MraZ is a transcriptional regulator, here from Candidatus Liberibacter solanacearum.

Target sequence: MVYVSRFLSNATKKIDSKGRVSIPSFFRTILTKRCICDLYCFQDFFFPSISVGNSDFLERFERKIEEYDPLSIQYNQLSLLVHGGGVFLKMDSEGRIMMTDFIRSFTGIENEVTFVGRGNYFQLWNPDTFKNLQEKYRNEYCLQFSQK

Starting minibinder, 67 residues: SVDEPSLEELGRAAELLAERAGAPAIAFAFDLLVDAGATPRELSRQLRDSADAFGISFDDLVREVRQ

Predicted structure:
């Protein structure tokens, strides 16, 4: 039996009039099992999405940052973006999070948000942006097989 | 739009994209891909995908850095 301890799949949720959105139940199950209600999020490096996770998630990025000399420009830039450039996000007792200006302005999220599982963490996307990218990669995958 | 961009042109395009997208991490992440041995073709694909996702024309970025 495979233990589901990873953020998998995706779901699109409507944002309510107070700017809150329910985390999908299959993500909340993981958060509840891990006793996680405090999340850290930061801007993705290449796409207009927000990466969201806990200390395990941060430790993976920190290991990459620590590969640089602490006095290097790369360490300084990475640390500022990841450690200094993110925000905390709290899940309320009903499993909801706030779609703050930090999230909305970077992603272009308006009335709906797509939650995307990434294994140890999840992401927040504008639904149209995610759909377009997903379709692009699917088309390229199919093209690769047709070239055999 | 005629030739594949050089590594230098892609680096400048990554910086310009980071500025226009308000996403400074792009330029740094580009440098990480270069350090990891990504080819100009792979880098061009990544920047094009990133620019498209931000609603910015990659071809316009390349054209601008060539001026």
């Amino acid at each position: 039996m495979v233990y589901v301890s990873r953020f998998l799949s995706n779901a699109t949720k409507k944002i309510d009039s107070k700017g809150r959105v329910s985390i999908p139940s299959f993500f909340r199950t993981i958060l509840t099992k891990r006793c996680i209600c405090d999340l850290y999020c930061f801007q993705d490096f290449f796409f207009p999405s927000i990466s969201v996770g806990n200390s395990d998630f941060l430790e993976r990025f920190e290991r990459k940052i620590e590969e640089y000399d602490p006095l290097s420009i790369q360490y300084n830039q990475l640390s500022l973006l990841v450690h200094g450039g993110g925000v905390f996000l709290k899940m309320d007792s009903e499993g909801r999070i706030m779609m703050t200006d930090f999230i909305r302005s970077f992603t272009g999220i308006e009335n709906e948000v797509t939650f995307v599982g990434r294994g140890n963490y999840f992401q927040l996307w504008n639904p149209d942006t995610f759909k377009n990218l997903q379709e692009k990669y699917r088309n390229e995958y199919c093209l690769q097989f047709s070239q055999k | 739009s005629v030739d594949e961009p050089s590594l230098e042109e892609l680096g400048r395009a990554a910086e310009l994209l980071a500025e226009r997208a308000g996403a400074p991490a792009i330029a740094f992440a580009f440098d990480l891909l270069v350090d990891a041995g990504a080819t100009p073709r792979e880098l061009s694909r990544q920047l094009r995908d990133s620019a498209d996702a931000f609603g910015i024309s990659f071809d316009d970025l390349v054209r601008e850095v060539r001026q």

The site centres on a target loop carrying F45, F46, F47 and P48. Around it lie the target's Y68, in another loop, and its helical residues Q74, Q77, L78, L81, F106, L133, K136 and Y137.

Every structure and binding outcome here is computed rather than measured. Each step makes replacements in the reference, the best binder so far, and is judged against it.

## Step 1: A23Y, R45Y, S50I

Q: Is predicted binding worse or better with A23Y, R45Y and S50I?

A: Far worse. In the starting binder, A23 touches target F106, R45 forms a salt bridge with target E140, and S50 hydrogen-bonds to the backbone of target F46. The variant cannot be placed reliably, and no single replacement can be blamed.

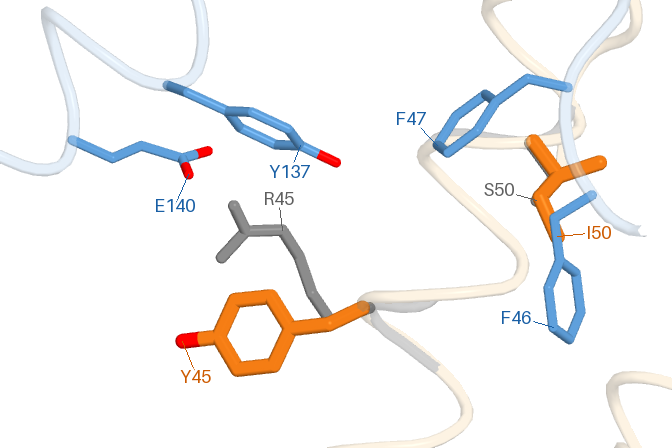
R45Y and S50I overlaid on the reference pose near target F46, F47 and E140, with old side chains gray, new ones orange and target residues blue. Only one of the repeated predictions is pictured each time, with dashes for its possible hydrogen bonds; some don't hold up in repeat predictions, and the text doesn't count them.

## Step 2: A21S, A25F, S50I

Q: Would a variant with A21S, A25F and S50I lose grip?

A: Yes, its predicted grip loosens greatly. Binder A21 has no steady target contact, but A25, in helix 2, rests on target F45. Extra bulk at binder position 25 or 50 may crowd the target loop.

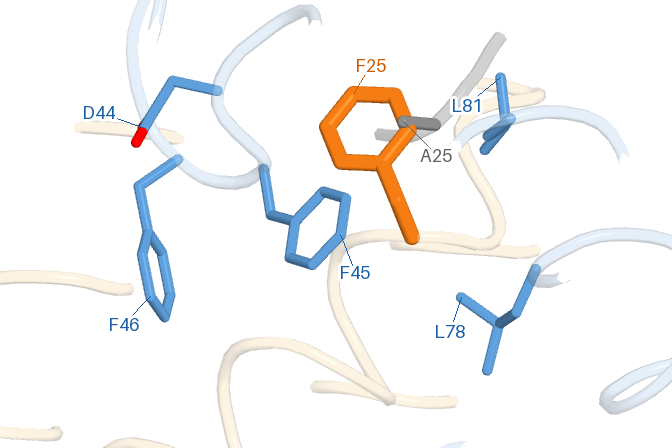
A25F beside target F45, F46, L78 and L81.

## Step 3: F30L, D49N, F54I

Q: Are F30L, D49N and F54I an upgrade over the reference?

A: No, a large predicted downgrade. Binder F30 only grazes the target, whereas D49 pairs with target K136 and F54 lies against target F47, P48 and F106. Losing that ring is a plausible cause, though it is not isolated.

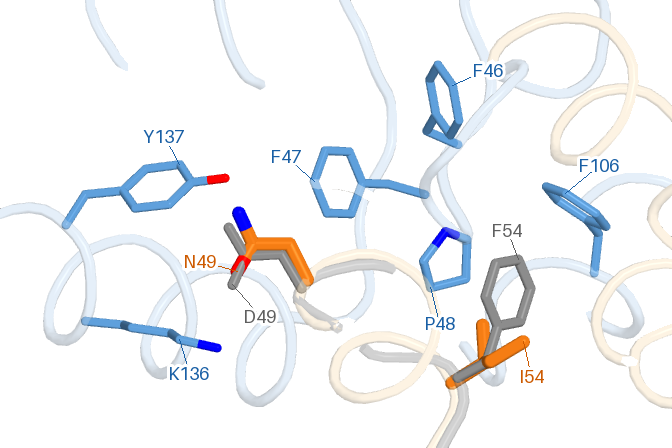
F54I and D49N overlaid on the reference pose near target F47, P48, F106 and K136.

## Step 4: L33I, Q46R, F54S

Q: Is binding worse or better with L33I, Q46R and F54S?

A: Far worse, by prediction. Binder L33 and Q46 both touch target F46. Arginine brings a charge beside that ring, and serine strips away binder F54's hydrophobic surface. Any of the replacements may contribute.

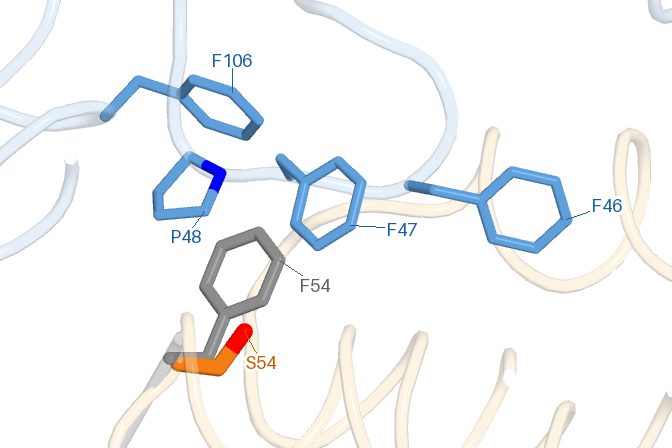
F54S overlaid on the reference pose near target F47, P48 and F106.

## Step 5: Q46L

Q: If the Q46L variant were made, would it lose grip?

A: No, its grip is expected to tighten. The glutamine, in binder helix 3, touches target F46, while leucine also reaches target F47. A nonpolar side chain probably suits these rings better than an amide does. Q46L is carried forward.

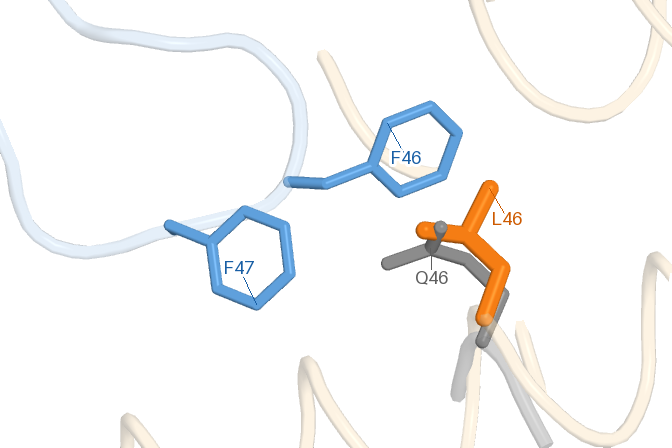
Q46L beside target F46 and F47.

## Step 6: A25I, D49S, D52P

Q: Do A25I, D49S and D52P upgrade the reference?

A: No, they downgrade modelled binding severely. Isoleucine adds bulk against target F45, and the acidic partners of target K136 disappear. Proline, lacking a backbone NH, may also disturb binder helix 3.

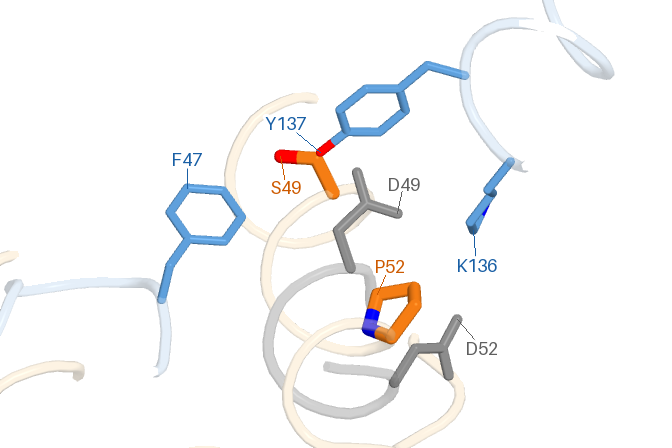
D49S and D52P near target F47, K136 and Y137.

## Step 7: A53Y

Q: Does A53Y make binding worse or better?

A: Far worse in the prediction. Binder A53 holds its methyl group against target F47 and P48. With tyrosine no dependable complex emerges, which suggests too little room for a ring.

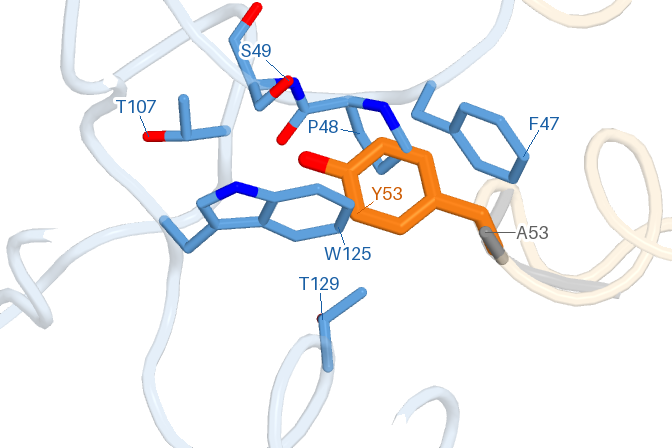
A53Y overlaid on the reference pose near target F47, P48 and W125.

## Step 8: R45N, S50Y, A53M

Q: Would R45N, S50Y and A53M cost the binder its grip?

A: Yes, its computed grip is much looser. The salt bridge to target E140 loses its arginine, and small binder residues facing target F46, F47 and P48 become large. Crowding is a likely contributor.

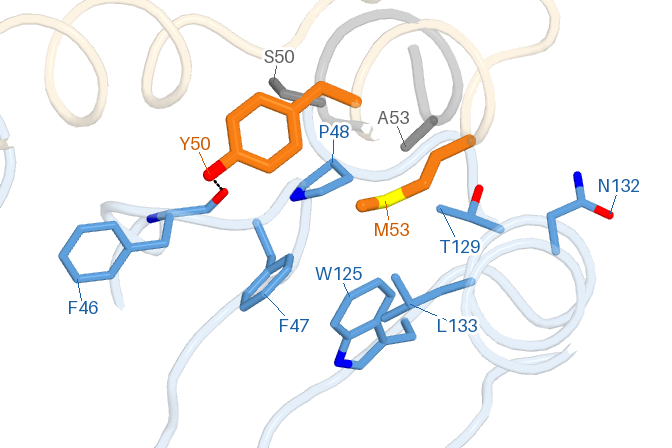
A53M and S50Y among target F46, F47, P48 and L133.

## Step 9: S50E

Q: Is S50E an upgrade for binding?

A: No, a steep predicted downgrade. Binder S50 sits close enough to hydrogen-bond to the backbone of target F46. Glutamate is longer and charged, and probably fits poorly in so close and aromatic a spot.

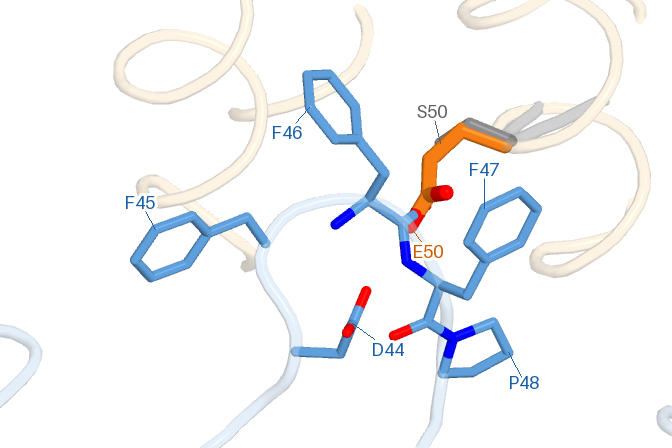
S50E overlaid on the reference pose near target D44, F46 and F47.

## Step 10: D35A

Q: Is binding worse or better with D35A?

A: Neither; the prediction is about the same. In binder helix 2, aspartate brushes target Y68 and alanine brushes target Q74, which binder L32 now also touches. The position seems peripheral, and the reference keeps D35.

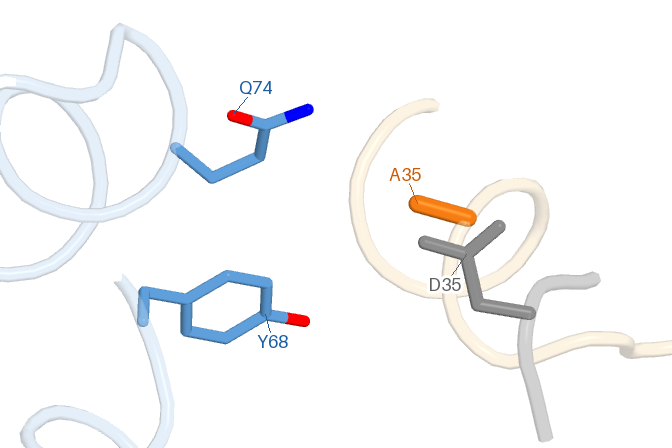
D35A near target Y68 and Q74.

## Step 11: F54W

Q: Would the F54W variant lose grip on the target?

A: No, its predicted grip tightens. Tryptophan keeps phenylalanine's contacts with target F47, P48 and F106, and adds a hydrogen bond to the backbone of target F46. Its ring NH, a donor that phenylalanine lacks, plausibly explains the gain. F54W joins the reference.

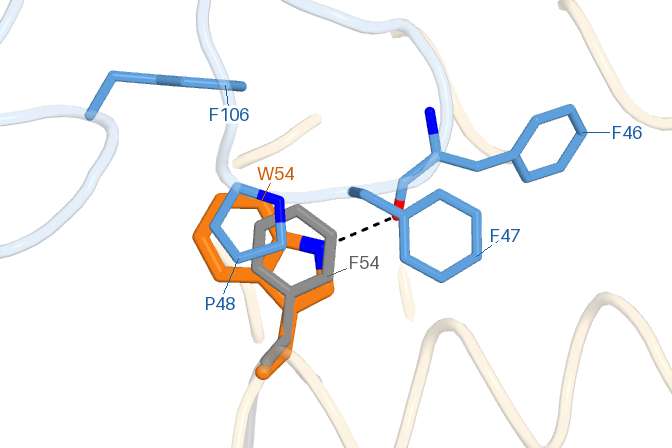
F54W among target F46, F47, P48 and F106.

## Step 12: W54L

Q: Is W54L an upgrade over the reference?

A: No, a major computed downgrade. Leucine is hydrophobic, but offers neither the flat ring against target F47, P48 and F106 nor the hydrogen bond. Being nonpolar is apparently not enough here.

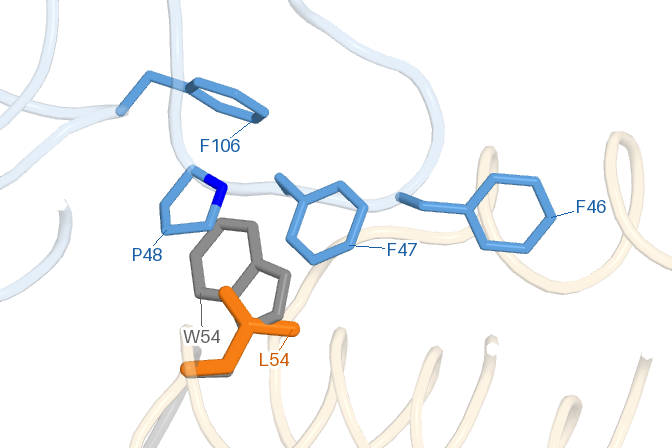
W54L overlaid on the reference pose near target F46, F47, P48 and F106.

## Step 13: D49E

Q: Does binding get worse or better with D49E?

A: Neither; modelled binding hardly moves. Glutamate still lies against target F47 and Y137 but loses aspartate's salt bridge to target K136 and hydrogen bond to target Y137. Those polar links appear dispensable. The reference keeps D49.

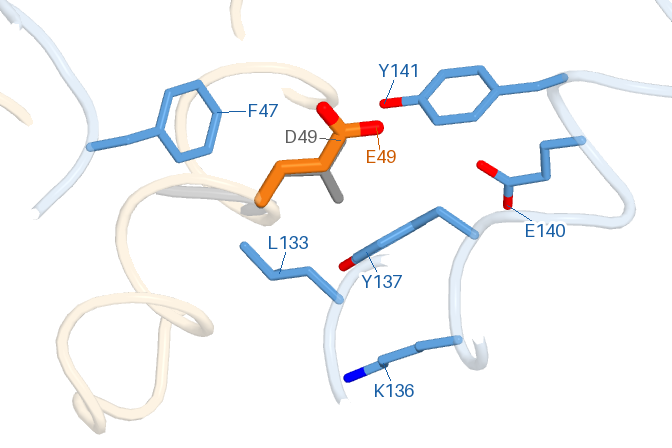
D49E near target F47, K136, Y137 and E140.

## Step 14: F28P, D49Y, D52E

Q: With F28P, D49Y and D52E, would the binder lose grip?

A: No, a tighter grip is predicted. Binder P28 keeps contact with target Q74, Q77 and L78 but gives up L81. Binder Y49 loses the salt bridge but spreads across target F47, L133, K136 and Y137 and hydrogen-bonds to E140. Binder E52 still pairs with target K136.

Elsewhere, binder D31 meets target Q74, and binder L32 gains a backbone hydrogen bond with target Y68. The credit cannot be divided, and all three replacements are carried forward.

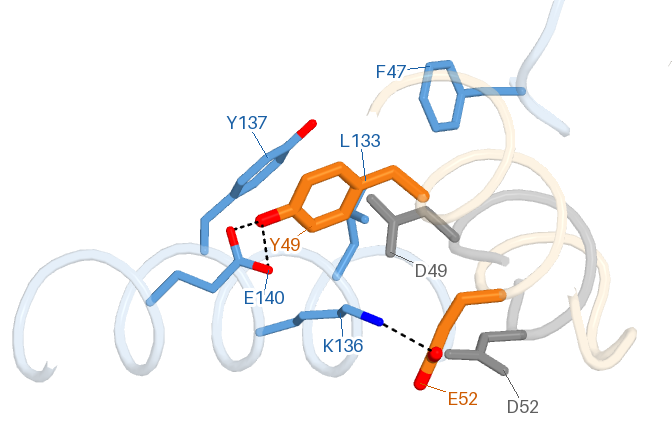
D49Y and D52E near target F47, L133, K136, Y137 and E140.

## Step 15: A23L, A29Q, L46I

Q: Is the combination of A23L, A29Q and L46I an upgrade?

A: No, a large downgrade is predicted. Binder A23 touches target F106, and binder A29 nestles against target F45 and F46, so longer side chains may not fit. Isoleucine also changes the shape facing target F46 and F47. The contacts do not single out a cause.

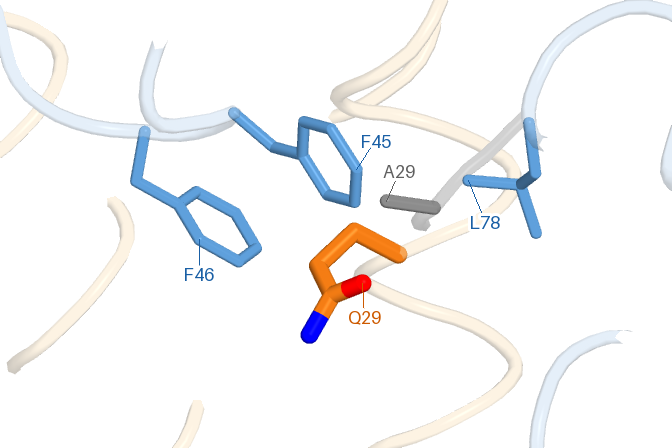
A29Q beside target F45, F46 and L78.

## Step 16: P24D, A29G, W54Y

Q: Is binding worse or better with P24D, A29G and W54Y?

A: Far worse, as modelled. Aspartate puts a charge where the binder's loop meets target L81. Glycine removes the methyl facing target F45 and F46 and may loosen binder helix 2. Tyrosine, though aromatic, may not reproduce tryptophan's hydrogen bond.

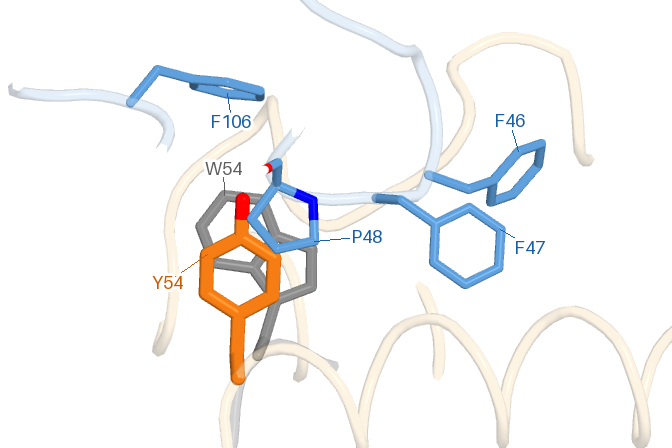
W54Y overlaid on the reference pose near target F46, F47, P48 and F106.

## Step 17: Y49Q, S50A, E52D

Q: Would a variant carrying Y49Q, S50A and E52D lose grip?

A: No, its computed grip tightens. Binder Q49 retains only target F47 and Y137 as partners. Binder A50 gives up serine's hydrogen bond but stays against target F46 and F47. Binder D52 keeps the salt bridge to target K136 and adds a hydrogen bond to target Y137, while binder A53 now reaches target L133.

A snugger seating of helix 3 may outweigh the lost contacts, though no replacement is tested alone. All three are kept.

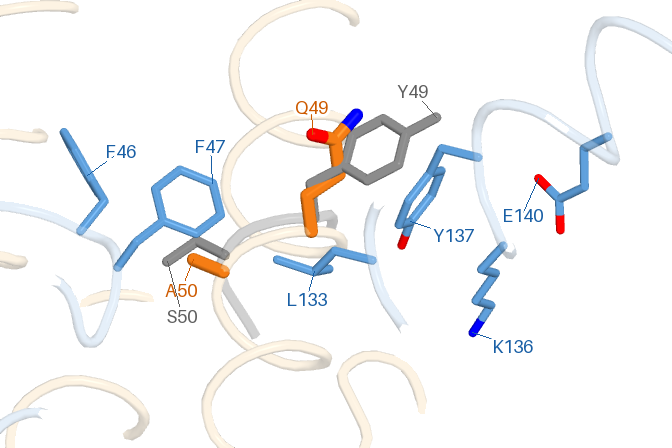
Y49Q and S50A near target F46, F47 and Y137.

## What this target wants

The best design overall comes from step 17. It differs from the start by F28P, Q46L, D49Q, S50A and F54W, and is predicted to bind far better.

Final sequence: SVDEPSLEELGRAAELLAERAGAPAIAPAFDLLVDAGATPRELSRLLRQAADAWGISFDDLVREVRQ

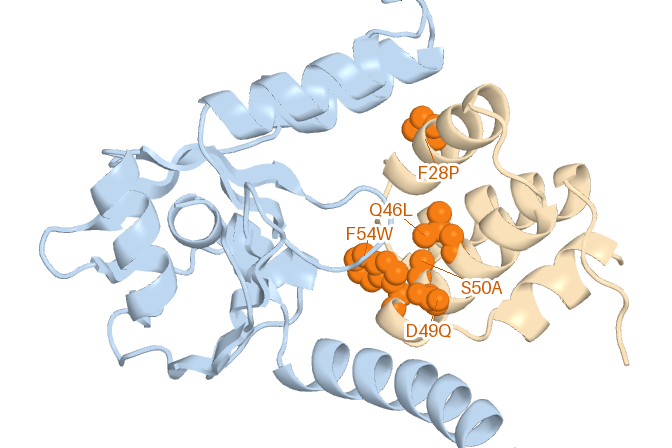
The final complex, with the target pale blue, the binder pale orange and side chains that differ from the start as orange spheres.

The predictions favor a binder whose helices 2 and 3 enclose the target's aromatic loop in nonpolar side chains. The clearest preferences, each tested alone, are leucine at binder position 46 and tryptophan at 54, whose ring both packs and donates a hydrogen bond. Binder I26, never varied, adds a backbone hydrogen bond with target F45.

Close to that loop, they favor small side chains: alanine or serine at binder position 50 and alanine at 53. Alanine also appears suited to 23, 25 and 29, although that evidence comes only from combined replacements. At the edge, the favored designs keep an acid at binder position 52 opposite target K136, while binder position 49 accepts varied side chains and 28 accommodates proline.

The predictions argue against bulk at binder positions 50 and 53, a negative charge at 50, and loss of the aromatic ring at 54.